The target is a YdhG-like domain-containing protein from Bacteroidota, possibly one domain of a longer chain. The binder is a nanobody. Structures and effects here are all computed, not measured: each effect rests on a structure prediction model's interface score. Both chains are numbered sequentially, not by an antibody scheme.

Target sequence: MAELKTKPENVDIKAFIDALPDEQRDDCNYLLKTMQKITGEKPEFWTGGMIGFGRYTYQGKTCSGEWFPLGFSPRKNYLSIYLLGYIDESDPLLTNLGKFKAGKGCLNIKRLSDIDKPVLEQIIKNNNKK

Starting nanobody, the first baseline: EVQLQASGGGFVQPGGSLRLSCAASGSTDSINLVGWFRQAPGKEREFVSAILWGVGSYSYYADSVKGRFTISRDNSKNTVYLQMNSLRAEDTATYYCAPSLNLDRPSEFDYWGQGTQVTVSS

Backbone model:
């Protein structure tokens, strides 16, 4: 039986973002530009509405595949920013970031106006050095 | 904590139509995709269709249902629909809906709740 696997998809990222509500569209366009600039990677749309920058191969217990070290996705009421590794909320950068909730390997924010953009950019730069 | 409930199955003649509903409750903000699956007796469960939850335009269909089935969502009701047209005997199955969750790794569709029976017979 074929299952829907998470993988890069041939989806028009600009069209996807342009169809979002205005506030999310603006925030997503900022993340798109900023993550591409910092990483030098072209953005790729992944199954499930995630936009990733870069790829790596993983070996899990039940499956293997590809994932991304950095990305974001718009959600109904928030934005997810995906990072490598565990989110350590005691990190001074995170304590100065603003309003967010830590998810598993991601930062969940309502709007970019709730966070300090320079701090977020430093978090992304540090993530890119890994 | 997310709960999905499938409904809307029934008995229909070949060529007919049905609309299934998948109502979500609980921690719905954690949902990434909602998927429809089906299982006929003695067969493996198979993927039917999936839609991005909440925001954005993204849906996916198994080849066997493309052009006949349409997945949609109504965010105000936390509900996903599967419109099934031009039904065939081979569409007879128990239909399930299940979420994939927003995780730090590729997510899988997890256990689906009780299904709804679709029977296509002349």
């Amino acid at each position: 039986m074929a299952e829907l696997k998470t993988k890069p998809e041939n989806v028009d990222i600009k069209a996807f973002i342009d169809a979002l509500p205005d506030e999310q569209r603006d925030d997503c366009n900022y993340l798109l530009k900023t993550m591409q600039k910092i990483t030098g990677e072209k953005p790729e749309f992944w199954t499930g509405g995630m936009i990733g920058f870069g790829r790596y191969t993983y070996q899990g217990k039940t499956c293997s595949g590809e994932w991304f070290p950095l990305g974001f996705s718009p959600r109904k009421n928030y934005l997810s920013i995906y990072l490598l590794g565990y989110i350590d909320e005691s990190d001074p950068l995170l304590t100065n970031l603003g309003k967010f909730k830590a998810g598993k390997g991601c930062l969940n924010i309502k709007r970019l106006s709730d966070i300090d953009k320079p701090v977020l950019e430093q978090i992304i730069k540090n993530n890119n050095k890994k | 904590e997310v709960q999905l409930q499938a409904s809307g199955g029934g008995f229909v003649q070949p060529g007919g139509s049905l609309r299934l509903s998948c109502a979500a409750s609980g921690s719905t903000d954690s949902i990434n995709l909602v998927g429809w699956f089906r299982q006929a007796p003695g067969k493996e469960r198979e993927f039917v269709s999936a839609i991005l939850w909440g925001v954005g335009s993204y849906s996916y269909y198994a080849d066997s249902v493309k052009g006949r089935f349409t997945i949609s969502r109504d965010n105000s009701k936390n509900t996903v629909y599967l419109q099934m047209n031009s039904l065939r005997a081979e569409d007879t199955a128990t239909y399930y809906c299940a979420p994939s969750l927003n995780l730090d790794r590729p997510s899988e569709f997890d256990y689906w709740g009780q299904g709804t029976q679709v029977t296509v017979s002349s």

The site combines the target's flexible N-terminal stretch (M1 to E9), a greasy patch around F16 and L20, and strands carrying F45, G49, R75, Y78, S80 and Y82. Nearby K76 and K104 add positive charge, while E3 and E9 add negative charge. In the starting model, the nanobody's CDR1 sits by G48 and R75 to Y78, CDR2 covers F16, L20 and F45, and CDR3 reaches Y78 to Y82 and K104.

N to A at position 32, F to V at position 109

N32, in CDR1, packed against the target's G48 and R75 and hydrogen-bonded to R75. F109, in CDR3, packed on the target's L4. The variant came out behind in the prediction, so the baseline stayed. A32 only grazed G48 and R75, and V109 only grazed A2. Both new side chains are smaller, and alanine cannot replace the hydrogen bond, which probably hurt; the two effects can't be separated.

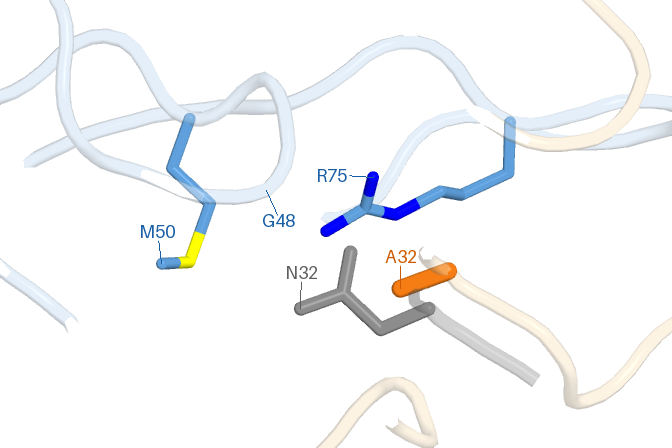
N32A on the nanobody, old side chain gray and new one orange, with the target's G48, M50 and R75 in blue. Dashes in these pictures mark polar contacts in a single prediction; the text goes by what most predictions agree on, which may be fewer bonds.

N to L at position 32, V to A at position 55

N32 had the contacts just described. V55, in CDR2, packed on the target's L20, P21, P74, R75 and K76. Predicted affinity fell sharply, and the mutations were dropped. The model couldn't place this variant reliably, so there are no new contacts to read. Leucine can't hydrogen-bond to R75 and alanine offers less surface than valine, a plausible double loss.

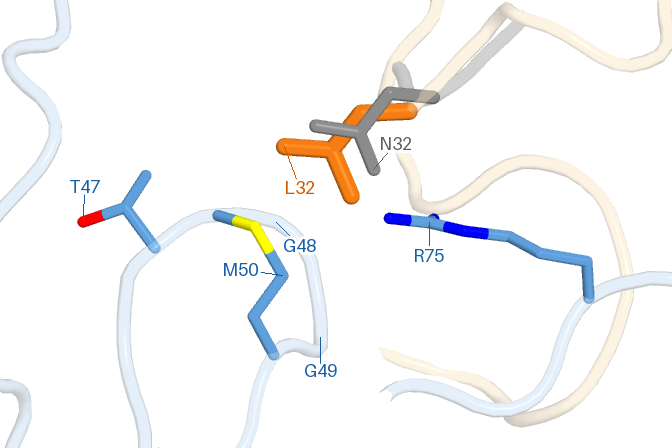
N32L laid onto the earlier design's pose, near the target's G48, M50 and R75.

D to Y at 29, N to E at 32, D to E at 104, P to V at 106

In CDR1, D29 hydrogen-bonded to the target's N77, and its backbone did so to Y78; N32 held R75. In CDR3, D104 packed on K104 and P106 on W67. The model found this variant far less likely to bind, and the baseline was kept. No trustworthy placement came back. Losing the negative charge of D29 near K76 may have contributed, but four mutations at once leave the cause open.

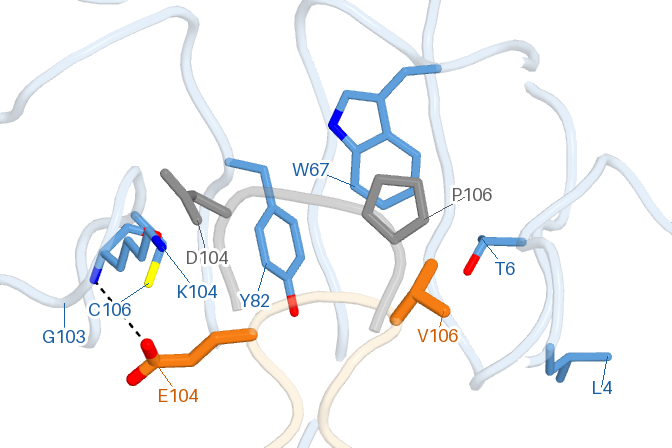
P106V and D104E on the nanobody, with the target's W67, G103 and K104 among the residues drawn.

L to I at position 33, G to N at position 56

L33, in CDR1, packed on the target's G48. G56, in CDR2, made only slight contact with F16 and L20. This variant was predicted to impair binding, so neither mutation was carried forward. Yet N56 packed on F16 and hydrogen-bonded to its backbone, and D29 gained a salt bridge with K76. Against that, I33 made weaker contact with G48, N32 stopped packing there, and V55 lost P74. The contacts don't settle why the losses outweighed the gains.

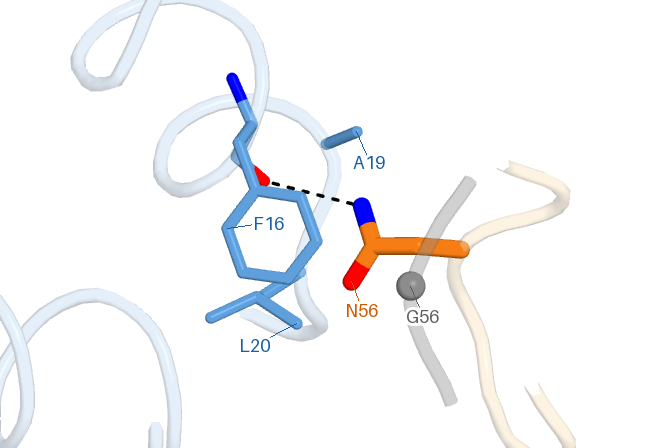
G56N on the nanobody, beside the target's F16, A19 and L20.

G to V at position 54, P to T at position 106

G54, in CDR2, brushed the target's K76, and P106, in CDR3, packed on W67. Predicted affinity was lower, and the baseline stood. The nanobody shifted on the target: V54 now packed on K76, but V55 no longer did, and T106 packed on E3 instead of W67. Trading proline for a more polar residue may have weakened the hold on aromatic W67, though the shift blurs any single cause.

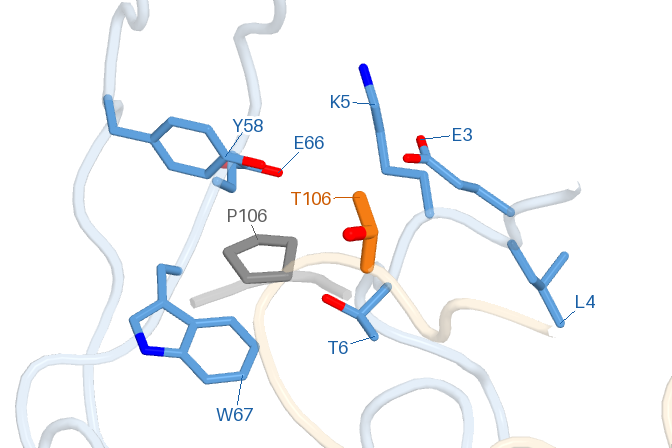
P106T on the nanobody, with the target's E3, T6 and W67 among the residues drawn.

D to N at position 29, Y to F at position 58

D29 hydrogen-bonded to the target's N77. Y58, in CDR2, hydrogen-bonded to E9 and packed on F45 and T47. The variant landed far behind in the prediction and was set aside. N29 merely grazed K76, while F58 packed on V11, A15 and F16 in a shifted pose. The likely reason is lost polarity: asparagine has no charge to offer K76, and phenylalanine has no hydroxyl for E9. Which loss mattered more is unknown.

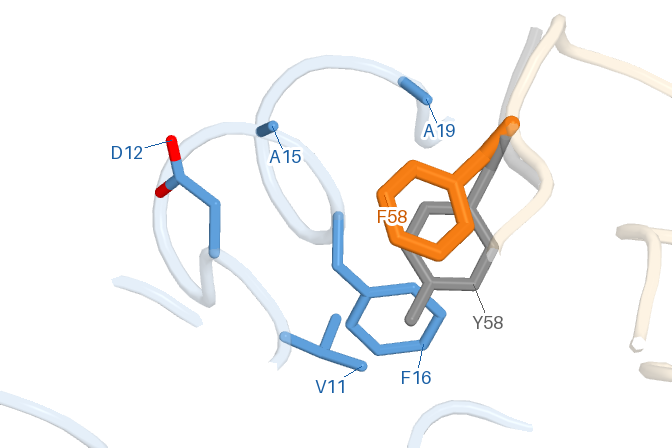
Y58F, with the old binder laid onto the new pose, near the target's V11, A15 and F16.

S to N at position 30

S30, in CDR1, had only slight contact with the target's Y78. This single mutation was predicted to improve binding, and N30 joined the baseline. Its own contact with Y78 stayed just as slight, while D29 lost its hydrogen bond to N77, N32 its packing on R75, and V55 its packing on L20. The listed contacts therefore don't explain the gain.

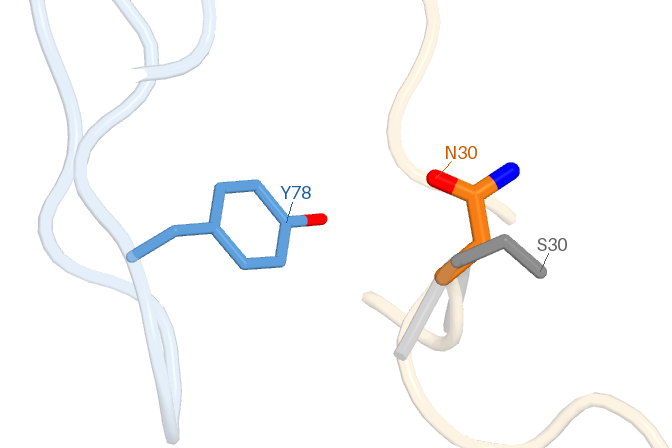
S30N on the nanobody, next to the target's Y78.

L to N at 33, Y to F at 58, R to Y at 105, S to I at 107

In the updated baseline, L33 packed on the target's G48 and Y58 on V11 and F45. In CDR3, R105 brushed W67 and S107 brushed T6. By the model, the variant was much less likely to bind, and the baseline was unchanged. Y105 gained packing on W67, Y82 and G105, and N33 hydrogen-bonded to the backbone of G48, but the whole pose moved and F47 lost L4. Removing the hydroxyl at 58 and the greasy side chain at 33 may both have cost something.

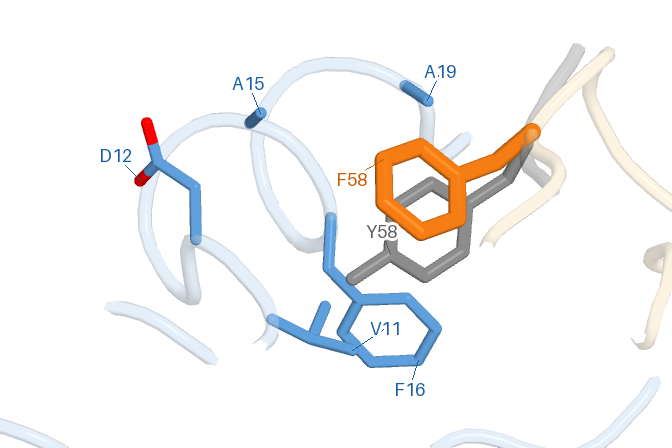
Y58F, with the old binder laid onto the new pose, near the target's V11, F16 and A19.

R to K at position 105, F to W at position 109

R105 touched the target's W67 lightly, and F109 packed on L4. Predicted affinity dropped a long way; neither mutation was kept. W109 still packed on L4, but K105 had no lasting contact, and N102 lost its packing on R75 and its hydrogen bonds to Y78 and S80. Tryptophan's extra bulk may have disturbed CDR3, though K105 could share the blame.

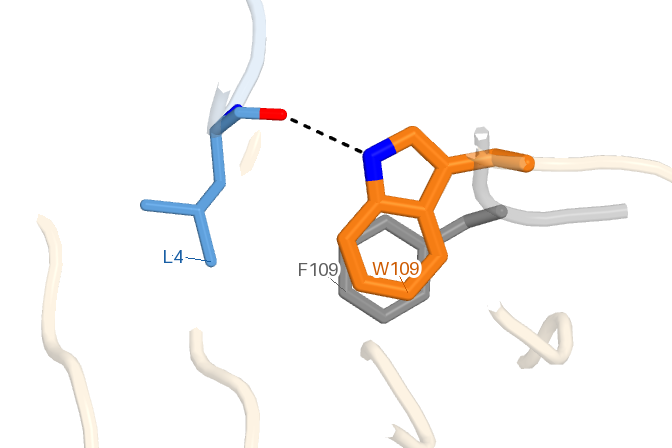
F109W on the nanobody, beside the target's L4.

S to D at position 57, L to G at position 103

S57, in CDR2, barely met the target's F16, and L103, in CDR3, had light contact with W67 and Y82. The variant came out ahead in the prediction, so D57 and G103 entered the baseline. D57 had no lasting contact and G103 only brushed K104. Elsewhere D29 regained N77, N32 packed on R75 again, and F47 reached E3, while D104 and P106 gave up some contacts. Swapping bulky leucine for tiny glycine may have let CDR3 settle, but D57's share is unknown.

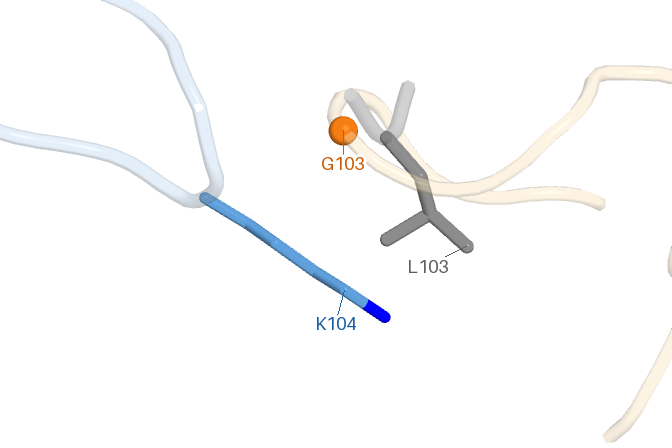
L103G on the nanobody, near the target's K104.

L to N at position 33, V to E at position 55

L33 packed on the target's G48, and V55 on L20, P74 and R75. The result was a large predicted loss of affinity, and the baseline remained. The model gave no dependable placement. Both mutations replace greasy side chains with polar or charged ones, a poor match for L20 and P74 even with R75 nearby.

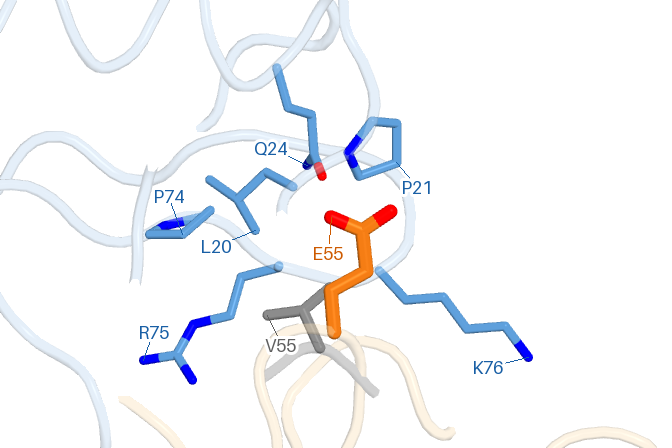
V55E laid onto the earlier design's pose, with the target's L20, P74, R75 and K76 among the residues drawn.

N to D at position 102

N102, in CDR3, hydrogen-bonded to the target's R75, Y78, S80 and Y82 and packed on Y82. On its own, this mutation was predicted to impair binding, so N102 stayed. D102 kept most of those contacts and added a salt bridge with R75, while D29's backbone lost its hydrogen bond to Y78. The contacts look good on paper; the cost of burying a charge is one possible explanation.

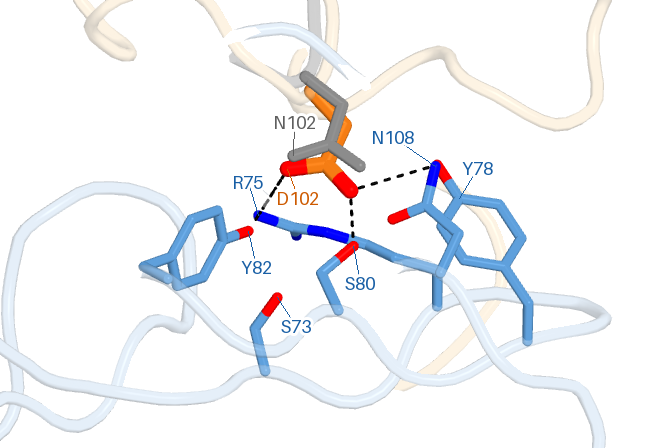
N102D on the nanobody, with the target's R75, Y78, S80 and Y82 among the residues drawn.

S to Y at position 107

S107, in CDR3, packed on the target's K5 and hydrogen-bonded to T6 through both side chain and backbone. With tyrosine there, predicted affinity fell, and the baseline held. Y107 packed on T47 instead, the links to K5 and T6 disappeared, and D29 lost N77. The large aromatic ring probably didn't fit where small serine had sat.

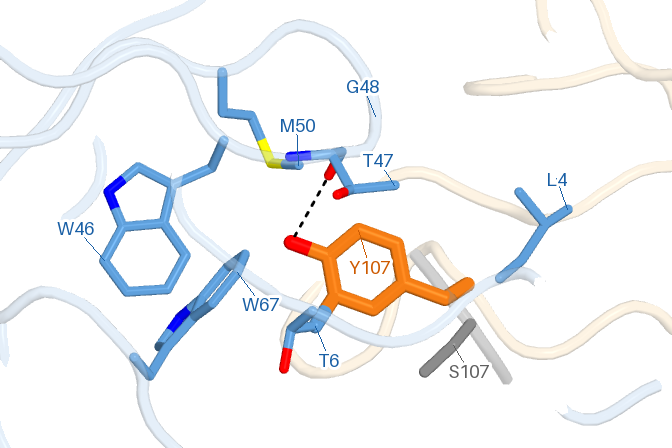
S107Y on the nanobody, with the target's T6, T47 and M50 among the residues drawn.

L to Q at position 52, G to E at position 54

L52, in CDR2, packed on the target's F16, G48 and G49; G54 brushed K76. The model rated this variant far less likely to bind, and it was not adopted. E54 did pack on oppositely charged K76, but Q52 lost F16 and only skimmed the glycines, and N32 lost its packing on G48 and R75. Polar glutamine is likely a poor partner for greasy F16.

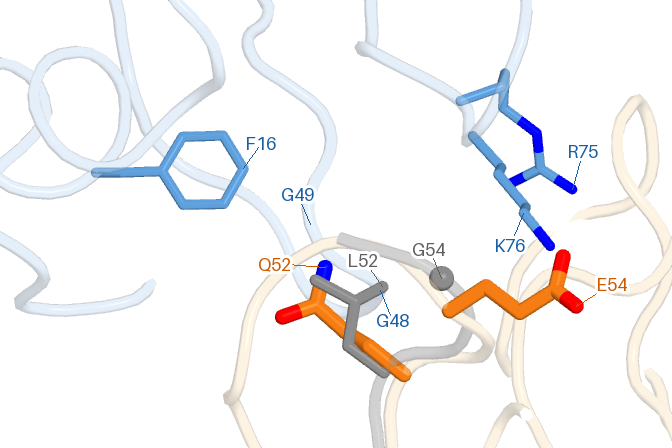
L52Q and G54E on the nanobody, near the target's F16, G48, G49 and K76.

N to L at 32, G to A at 56, Y to Q at 58, N to S at 102

N32 held the target's G48 and R75, G56 brushed F16, Y58 packed on V11 and F45, and N102 hydrogen-bonded to R75, Y78, S80 and Y82. Predicted affinity was much lower, leaving the baseline in place. Again there was no reliable placement. The set removes an aromatic ring at 58 and shortens or strips polar groups at 102 and 32, any of which could hurt.

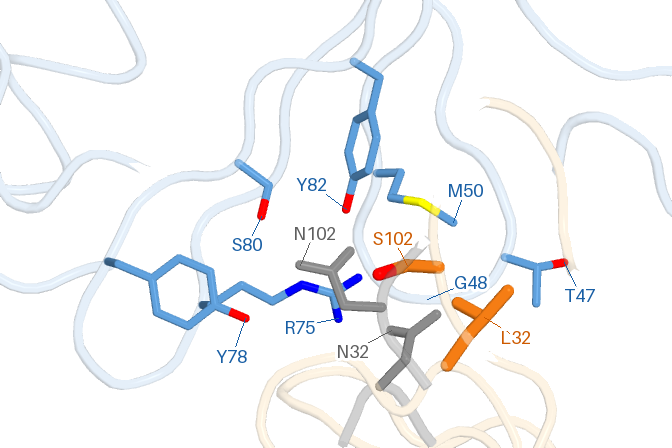
N102S and N32L on the nanobody, with the target's G48, R75, Y78 and Y82 among the residues drawn.

N to D at 102, G to P at 103, S to L at 107, E to R at 108

All four sit in CDR3. N102 bonded to the target's R75, Y78, S80 and Y82, G103 brushed K104, S107 held K5 and T6, and E108 had no lasting contact. The combination was predicted to improve binding and became the baseline. In a shifted pose, D102 let go of the target, but P103 packed on N108 and its backbone bonded to Y82. L107 packed on L4, T6 and T47, with a backbone pairing to L4, and R108 packed on M1 and E3. Arginine's charge suits E3, a likely help, though no mutation was tested apart from the others in this new pose.

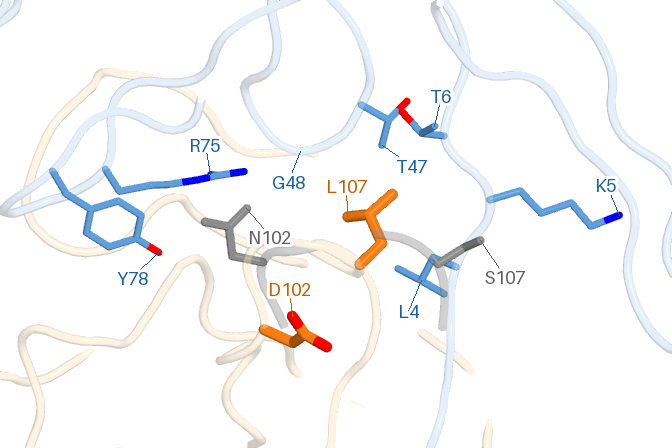
S107L and N102D on the nanobody, with the target's L4, T6, T47 and R75 among the residues drawn.

What this target wants

This last variant is the overall best, with a large predicted gain over the start. It carries S30N, S57D, N102D, L103P, S107L and E108R.

Final sequence: EVQLQASGGGFVQPGGSLRLSCAASGSTDNINLVGWFRQAPGKEREFVSAILWGVGDYSYYADSVKGRFTISRDNSKNTVYLQMNSLRAEDTATYYCAPSLDPDRPLRFDYWGQGTQVTVSS

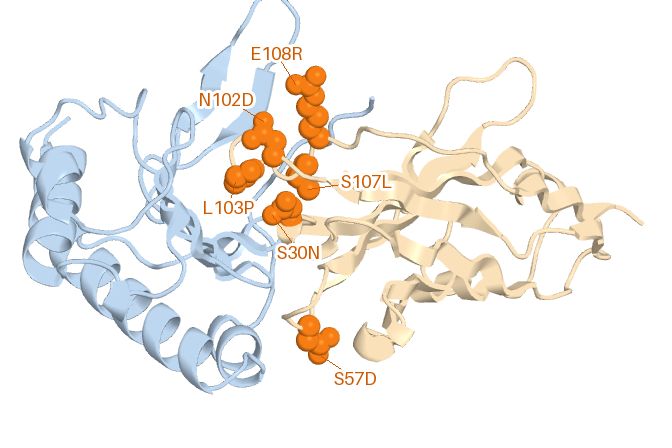
The whole final complex, target pale blue and nanobody pale orange, with side chains that differ from the start as orange spheres.

The predictions favor a nanobody that keeps D29 in CDR1, where its negative charge meets the target's K76 and N77, and N32, which packs on R75 and bonds to Y78. Alanine, leucine and glutamate at 32 all did worse, though always alongside other mutations. They also favor greasy side chains at 33, 52 and 55, against G48, F16 and P21; polar replacements there fell far behind, again in company.

At 58, tyrosine offers both a ring for V11, F16 and F45 and a hydroxyl near E9. Every variant with phenylalanine or glutamine there lost heavily, never as a single change.

In CDR3, the advice is to keep F109 against L4, give 107 a medium-sized greasy side chain such as leucine rather than tyrosine, and place a positive charge at 108 near E3. Position 103 did well with glycine and then proline. Aspartate at 102 deserves caution: alone it was predicted to hurt, and it was tolerated only within the final set. Above all, the predictions warn against trading greasy contacts for polar ones, and against assuming that one new salt bridge will pay for contacts lost elsewhere.